The target is a Clp R domain-containing protein from Solirubrobacter.

Target sequence: MFNKFTGEARLVVGDAVEIARDLGASNVEAEHLLLAVTRGGGPVAQALASVGLDFDGLSQALVAETTRSLAAVGVTADAVAFSPYVERPKFGTSAKLVLERALRAGIAEDDKRLSSKHIVLGALRAPTGTVPRALECADVDRAALTTKISALSA

Starting minibinder sequence: GKSAEELIEEIIDLVKKQFKKFEKIIPPEEIEEDIDEFEDYFNEVSKGPSEEALEEVLEELEDELEDLSPVEFVFFLFSIAAYVSYDKYLN

The two are predicted to dock like this:
């Protein structure tokens, strides 16, 4: 299992931890994995960028999702005093599920190596959560994007 | 305290022990490949980190391992290796 992940996929997971820490998040979540993929370069990042999901575009979609969610419950986006005392955030539930779905995607496609492609498929196949809502905010056709990512070489 | 080399060895030993707990659900030949790959990888990325960073990793390993699924464990291993690698560039 560990030996099947490409060096690029391993870096994506590590980068996601750094992104979560930089954003003051308590945990590494699915959006941090996806943001890490957008920074990695290569065909998977290019496919995401083709639908407006480069790092900045995805960041804006996530901000739009947060704003929409807070407005729906009547909370303004004023400064919430988080205690950013998480030097090394742990994996949250959404991130763990992305990684499990990435493994399933590699098995389903009979891929020998698990790459950032499979991490993205894991994120895109989440039925609910921040990532699907952010993509909806950005008017991204998730089914079409999933097909495009799935067609990439591993 | 312990030297960086002793901490690295303890971390690797705990990781090997955890991989072996998965023998009921992962083929033994795949477990051996995973152990070998992690040992090579971790020895490479852990050259030069602070003893403090290694102590933090060891403590987290002792706290986190009991409830991790195999997938969670593998991604946890990626995160500790990245942390150790990042620390050596900062310190």
């Amino acid at each position: 299992m560990f030996n099947k992940f490409t060096g690029e996929a391993r870096l994506v997971v590590g980068d996601a931890v750094e992104i979560a820490r930089d954003l003051g998040a308590s945990n590494v979540e699915a959006e941090h994995l996806l943001l890490a993929v957008t920074r990695g370069g290569g065909p998977v990042a290019q496919a995401l960028a083709s639908v407006g999901l480069d790092f900045d575009g995805l960041s804006q979609a996530l901000v739009a999702e947060t704003t929409r969610s807070l407005a729906a419950v009547g909370v303004t986006a004023d400064a919430v005093a988080f205690s950013p005392y998480v030097e090394r955030p742990k994996f949250g539930t959404s991130a763990k599920l992305v990684l499990e779905r990435a493994l399933r995607a590699g098995i389903a496609e009979d891929d020998k190596r698990l790459s950032s492609k499979h991490i993205v498929l894991g994120a895109l196949r989440a039925p609910t959560g921040t990532v699907p809502r952010a993509l909806e905010c950005a008017d991204v056709d998730r089914a079409a994007l999933t097909t495009k990512i799935s067609a990439l070489s591993a | 305290g312990k030297s960086a080399e002793e901490l690295i060895e303890e971390i690797i030993d705990l990781v090997k022990k955890q991989f072996k707990k998965f023998e009921k659900i992962i083929p033994p030949e795949e477990i051996e490949e995973d152990i070998d790959e992690f040992e090579d990888y971790f020895n490479e990325v852990s050259k030069g980190p602070s003893e403090e960073a290694l102590e933090e990793v060891l403590e987290e390993l002792e706290d986190e391992l009991e409830d991790l699924s195999p997938v969670e464990f593998v991604f946890f291993l990626f995160s500790i290796a990245a942390y150790v690698s990042y620390d050596k560039y900062l310190n």

All structures and outcomes described here are computed, and none rests on a measurement.

The first mutant carries the swaps F38Y and V74T. In models of the complex, it binds about as favorably as the starting design, which remains the current lead. Binder F38 (helix 2) rests against target F2, and binder V74 (helix 4) against target M1, F2 and F5. Both swaps add hydroxyls beside this nonpolar patch, but the mutant cannot be placed reliably, so its contacts are unknown.

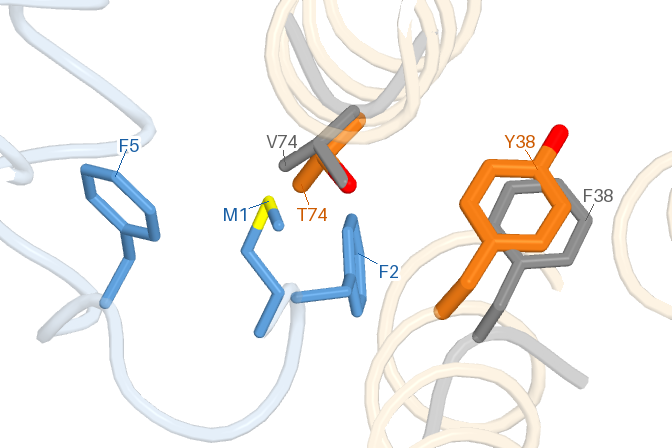
V74T and F38Y beside target M1, F2 and F5, with old side chains gray, new ones orange and target residues blue. These views use one predicted model apiece and draw its polar contacts as dashes; some don't hold up in repeat predictions, and the text doesn't count them.

The F19L/E37H mutant, set against the current lead, is a weaker predicted binder. Binder F19 (helix 1) only grazes target F2, whereas E37 (helix 2) contacts target F2 and N3 and forms a salt bridge with R10. A mostly neutral histidine would not keep that ion pair, but without a dependable pose the cause stays open.

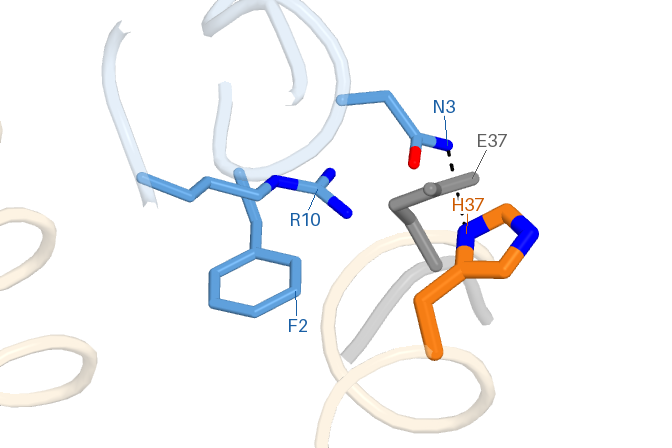
E37H beside target F2, N3 and R10.

With E37A and F78M, the binder's predicted hold on the target is tighter, and both swaps are carried forward. Binder A37 still touches target F2 and N3 but gives up the salt bridge to R10, which therefore seems dispensable. On helix 4, M78 meets target F2, F5, R10 and V13 just as phenylalanine did, and its flexible chain may fit them more comfortably.

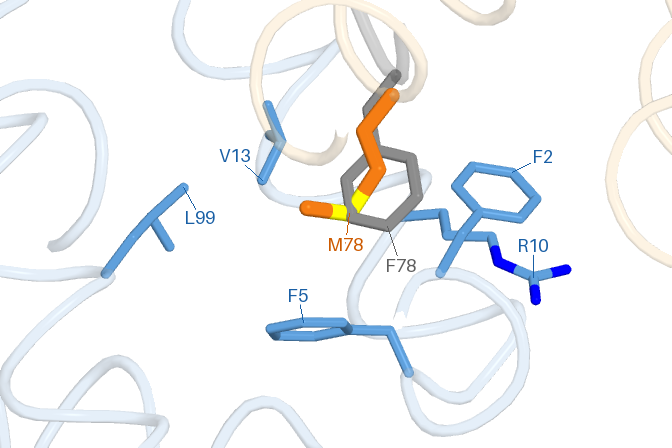
F78M among target F2, F5, R10, V13 and L99.

If the binder acquires E60I, the complex is expected to be more stable, and this mutant becomes the current lead. On helix 3, isoleucine loses the salt bridge to target R88 but still lies against that residue. Binder A82 gains target V17 and E18, while binder F75 trades target K96 for L33. Nonpolar contact with the arginine's long side chain may be worth more than the ion pair.

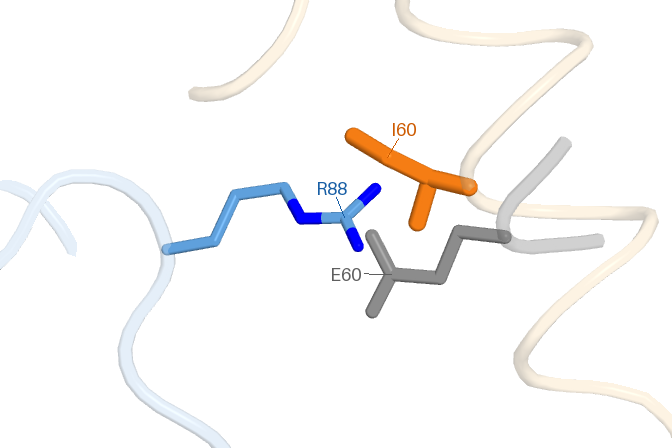
E60I beside target R88.

In the modelled complex, the reversion M78F binds far less favorably than the current lead. The pose shifts, the ring reaches target F91 instead of F5, and binder E72 loses its salt bridge to target K96. This swap isolates position 78 and suggests that the site accommodates a pliable side chain better than a rigid ring.

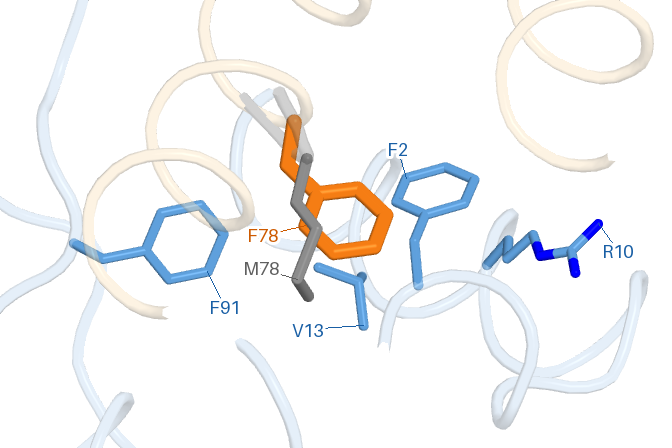
M78F among target F2, R10, V13 and F91.

Compared with the current lead, the E30L/E56D mutant is predicted to be a much weaker binder. Binder E30 (helix 2) hydrogen-bonds to the backbone of target M1, which a leucine side chain cannot do. E56 (helix 3) lies near the like-charged target E87, and aspartate keeps that charge. Losing the hydrogen bond is a plausible cause, but the pose is uncertain and neither swap is tested alone.

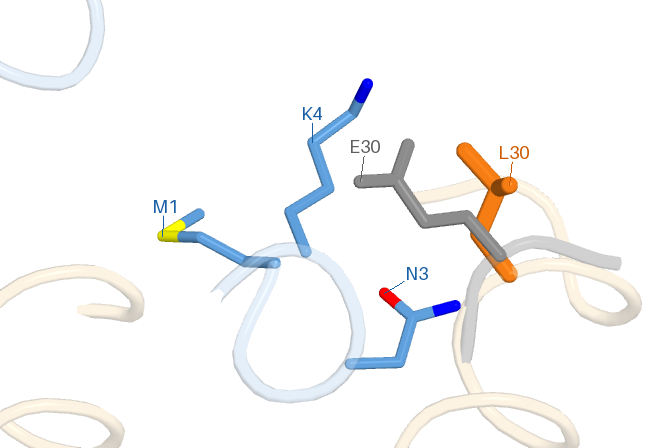
E30L beside target M1, N3 and K4.

Swapping in F38T and P70F loosens the computed hold on the target. Threonine barely reaches target F2, against which the binder's F38 ring rested, and binder Y41 loses target F2 and R10. On helix 4, F70 makes fuller contact with target M1 than proline did, apparently too little to offset the thinner cover over F2.

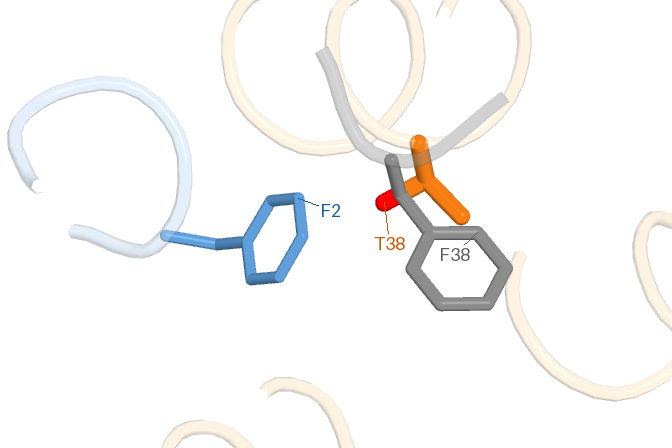
F38T beside target F2.

Should the binder take on S79D and Y83M, both on helix 4, the complex is predicted to be less stable. D79 keeps serine's contact with target F91 and adds V17 and a salt bridge to R88, while M83 settles against R88, which tyrosine only brushed. These gains do not explain the outcome, though binder A82 does lose target V17 and E18, and a carboxylate may be costly among nonpolar neighbors.

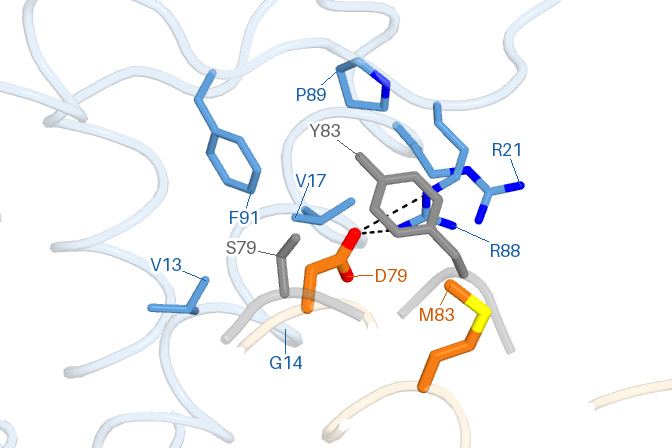
S79D and Y83M near target V13, V17, R21, R88 and F91.

In models, the E59W/V74Y mutant binds far less favorably than the current lead. Binder E59 (helix 3) is peripheral, just skimming target R88, whereas V74 nestles against target M1, F2 and F5. Tyrosine may be too large for that space, although no trustworthy pose is available to support this reading.

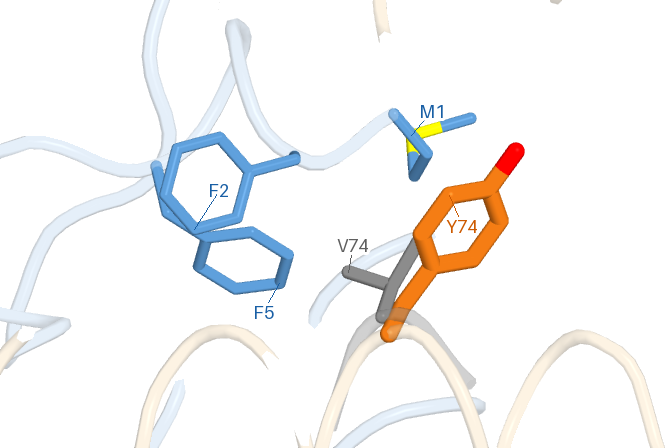
V74Y beside target M1, F2 and F5.

The E64Y mutant is predicted to be roughly equivalent to the current lead and is not retained. On binder helix 3, a salt bridge to target K90 gives way to packing against that lysine and a hydrogen bond to the backbone of target R88. The two arrangements appear to be of similar value.

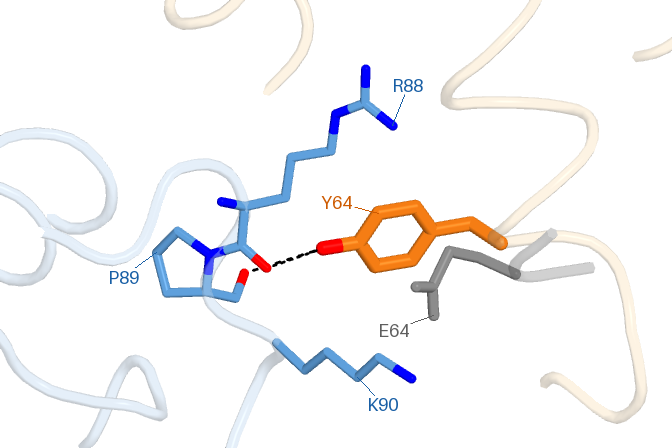
E64Y beside target R88, P89 and K90.

The swaps Y41F and F75L tighten the predicted hold, and both enter the current lead. Lacking the hydroxyl, binder F41 (helix 2) keeps target F2 and R10 and adds the nonpolar L11. L75 (helix 4) keeps target F91 and L99, loses V13, L33 and A95, and gains K96. Binder V71 and S79 also pick up target K96 and V13, respectively, and the backbone of binder A82 hydrogen-bonds to target R21. The smaller leucine may let helix 4 seat better, but the credit cannot be assigned to either swap.

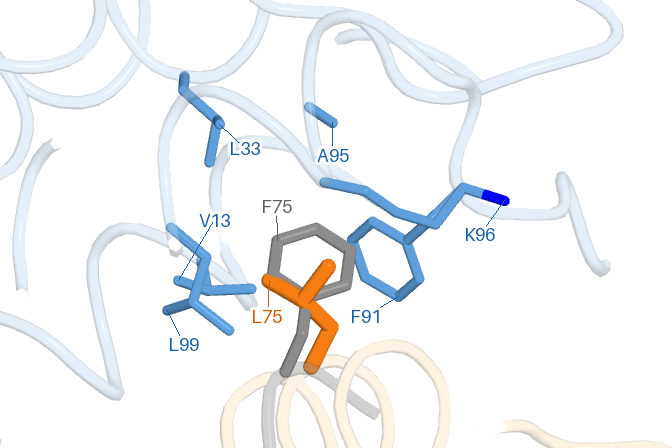
F75L among target V13, L33, F91, A95, K96 and L99.

Assuming the binder acquires V71F, the complex is expected to be less stable. The larger side chain on helix 4 keeps target K96 and adds M1 and E100. However, binder D34 loses a hydrogen bond to target N3, binder E64 its salt bridge to target K90, and binder L75 its contact with target K96. The added bulk seems to disturb more than it contributes.

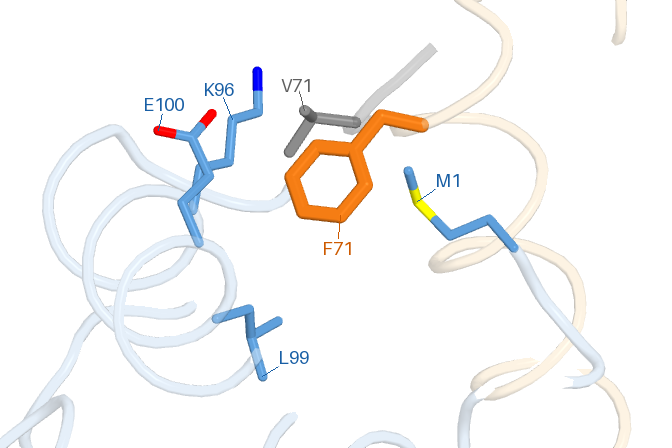
V71F beside target M1, K96, L99 and E100.

When modelled with the target, the L75K/Y83G mutant binds much less favorably than the current lead. Binder L75 lies among target F91, K96 and L99, where lysine would bring a positive charge to a largely nonpolar site beside another lysine. Glycine removes the side chain that rests on target R88 and may weaken helix 4. Either could matter, and the mutant's pose is unresolved.

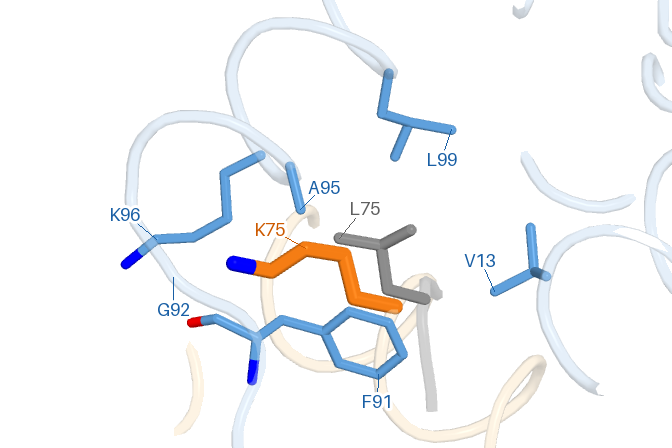
L75K among target V13, F91, A95, K96 and L99.

Set against the current lead, the D63A/Y86R mutant is a comparable predicted binder, so the lead stands. Binder position 63 (helix 3) makes no lasting target contact with either side chain. In a binder loop, R86 replaces an unengaged tyrosine and forms a salt bridge with target E87, but it also approaches target R21, so attraction and repulsion may cancel.

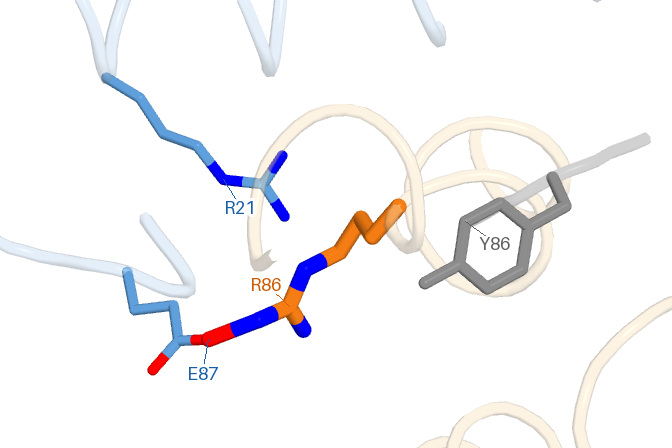
Y86R near target R21 and E87.

The swap Y89F leaves the computed hold neither appreciably tighter nor looser, and is not kept. Tyrosine at this binder loop position has no persistent partner on the target, and phenylalanine only brushes target E18, so the hydroxyl probably matters little.

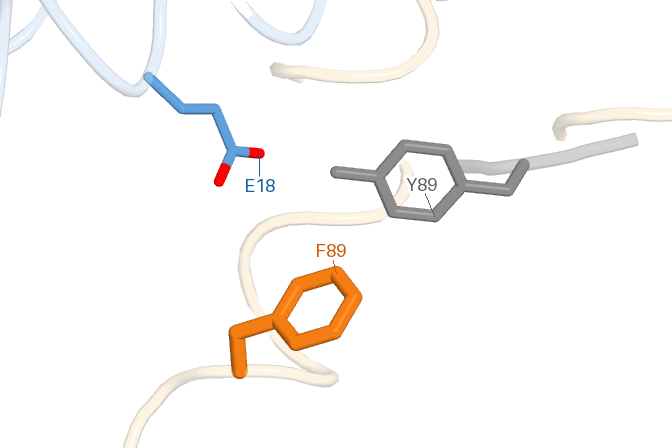
Y89F near target E18.

If V71F is combined with Y83F, the complex is predicted to be far less stable than with the current lead. Binder F71 again reaches target M1 and E100, while binder L75 again loses target K96. F83 leaves target R88 for a glancing contact with E18, and binder A82 loses target V17. The bulk at 71 may be unsettling contacts along helix 4.

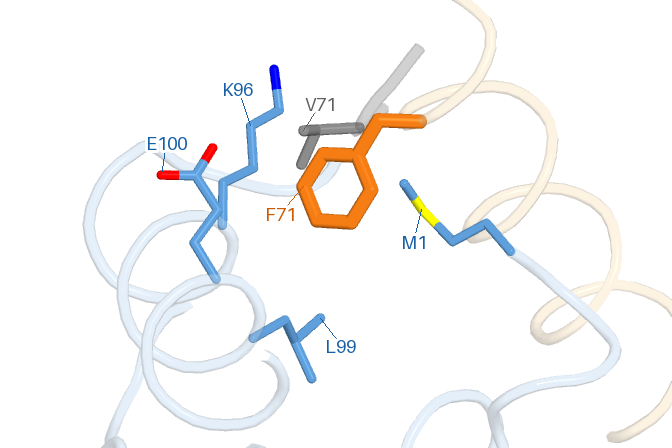
V71F near target M1, K96, L99 and E100.

In models of the complex, the N43L/Y83F mutant binds about as favorably as the current lead, which is retained. Binder position 43 (helix 2) has no regular target contact before or after. F83 here rests on target R88 as tyrosine did, although binder A82 loses its hydrogen bond to target R21. The hydroxyl at 83 thus seems dispensable, at least while position 71 is valine.

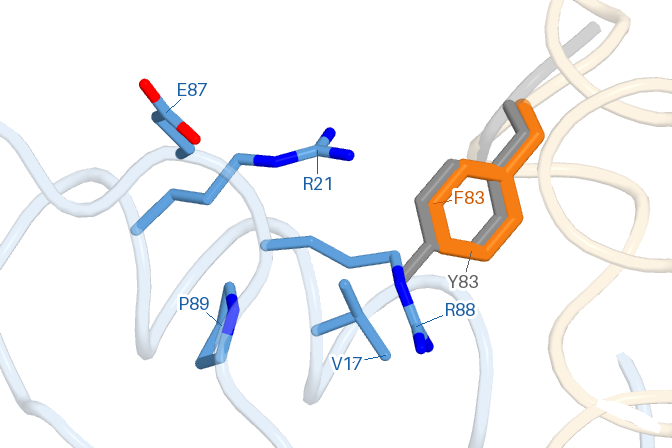
Y83F near target V17, R21, E87, R88 and P89.

The E33N/S79W mutant, relative to the current lead, is a weaker predicted binder. Binder N33 (helix 2) preserves the contact with target N3, whereas W79 exchanges target V13 and F91 for G14, V17 and R88. Despite some gains elsewhere, binder I60 loses target R88, and binder A82 loses target V17 and its hydrogen bond to R21. Tryptophan probably crowds a site suited to a small residue.

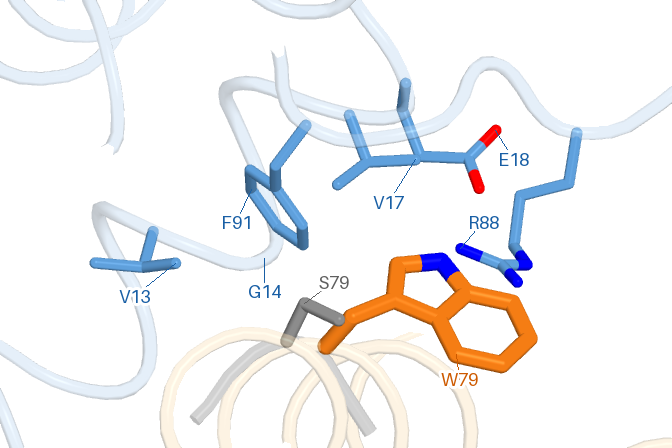
S79W among target V13, G14, V17, E18, R88 and F91.

The best design overall carries E37A, Y41F, E60I, F75L and F78M. It is predicted to bind far better than the starting design, and its interface is modelled with confidence.

Final sequence: GKSAEELIEEIIDLVKKQFKKFEKIIPPEEIEEDIDAFEDFFNEVSKGPSEEALEEVLEILEDELEDLSPVEFVLFLMSIAAYVSYDKYLN

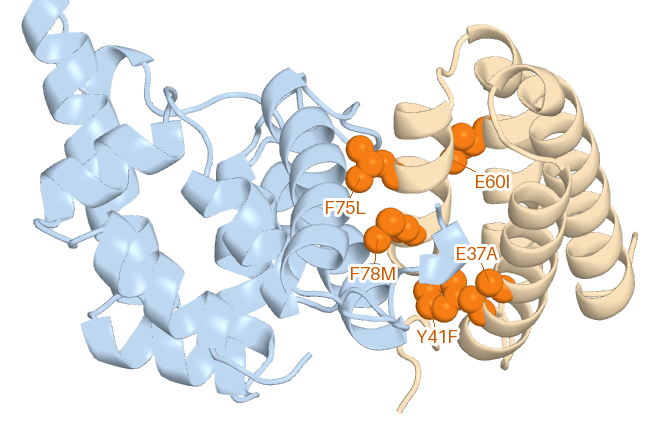
The final complex, with the target pale blue, the binder pale orange and side chains that differ from the start as orange spheres.

The predictions favor a binder that surrounds target F2 with nonpolar side chains, here A37, F38, F41, V74, L77 and M78, while acidic E30 and D34 hydrogen-bond to the target's N-terminal backbone. On helix 4, they prefer flexible methionine at 78 and compact valine at 71 over phenylalanine. Paired swaps point less directly to leucine at 75, against target F91 and L99, and a small neutral residue at 79. Binder A82 lies close against target G14 and V17.

Around target R88, K90 and K96, the models favor isoleucine over glutamate at binder position 60, accept glutamate or tyrosine at 64, and retain an aromatic ring at 83 and the salt bridge from E72. Swaps at 43, 63, 86 and 89 show little predicted benefit. With the caveat that many were tested only in pairs, the changes to avoid are large rings at 71, 74, 78 or 79, charges at 75 or 79, and removal of the E30 carboxylate or the rings at 38 and 83.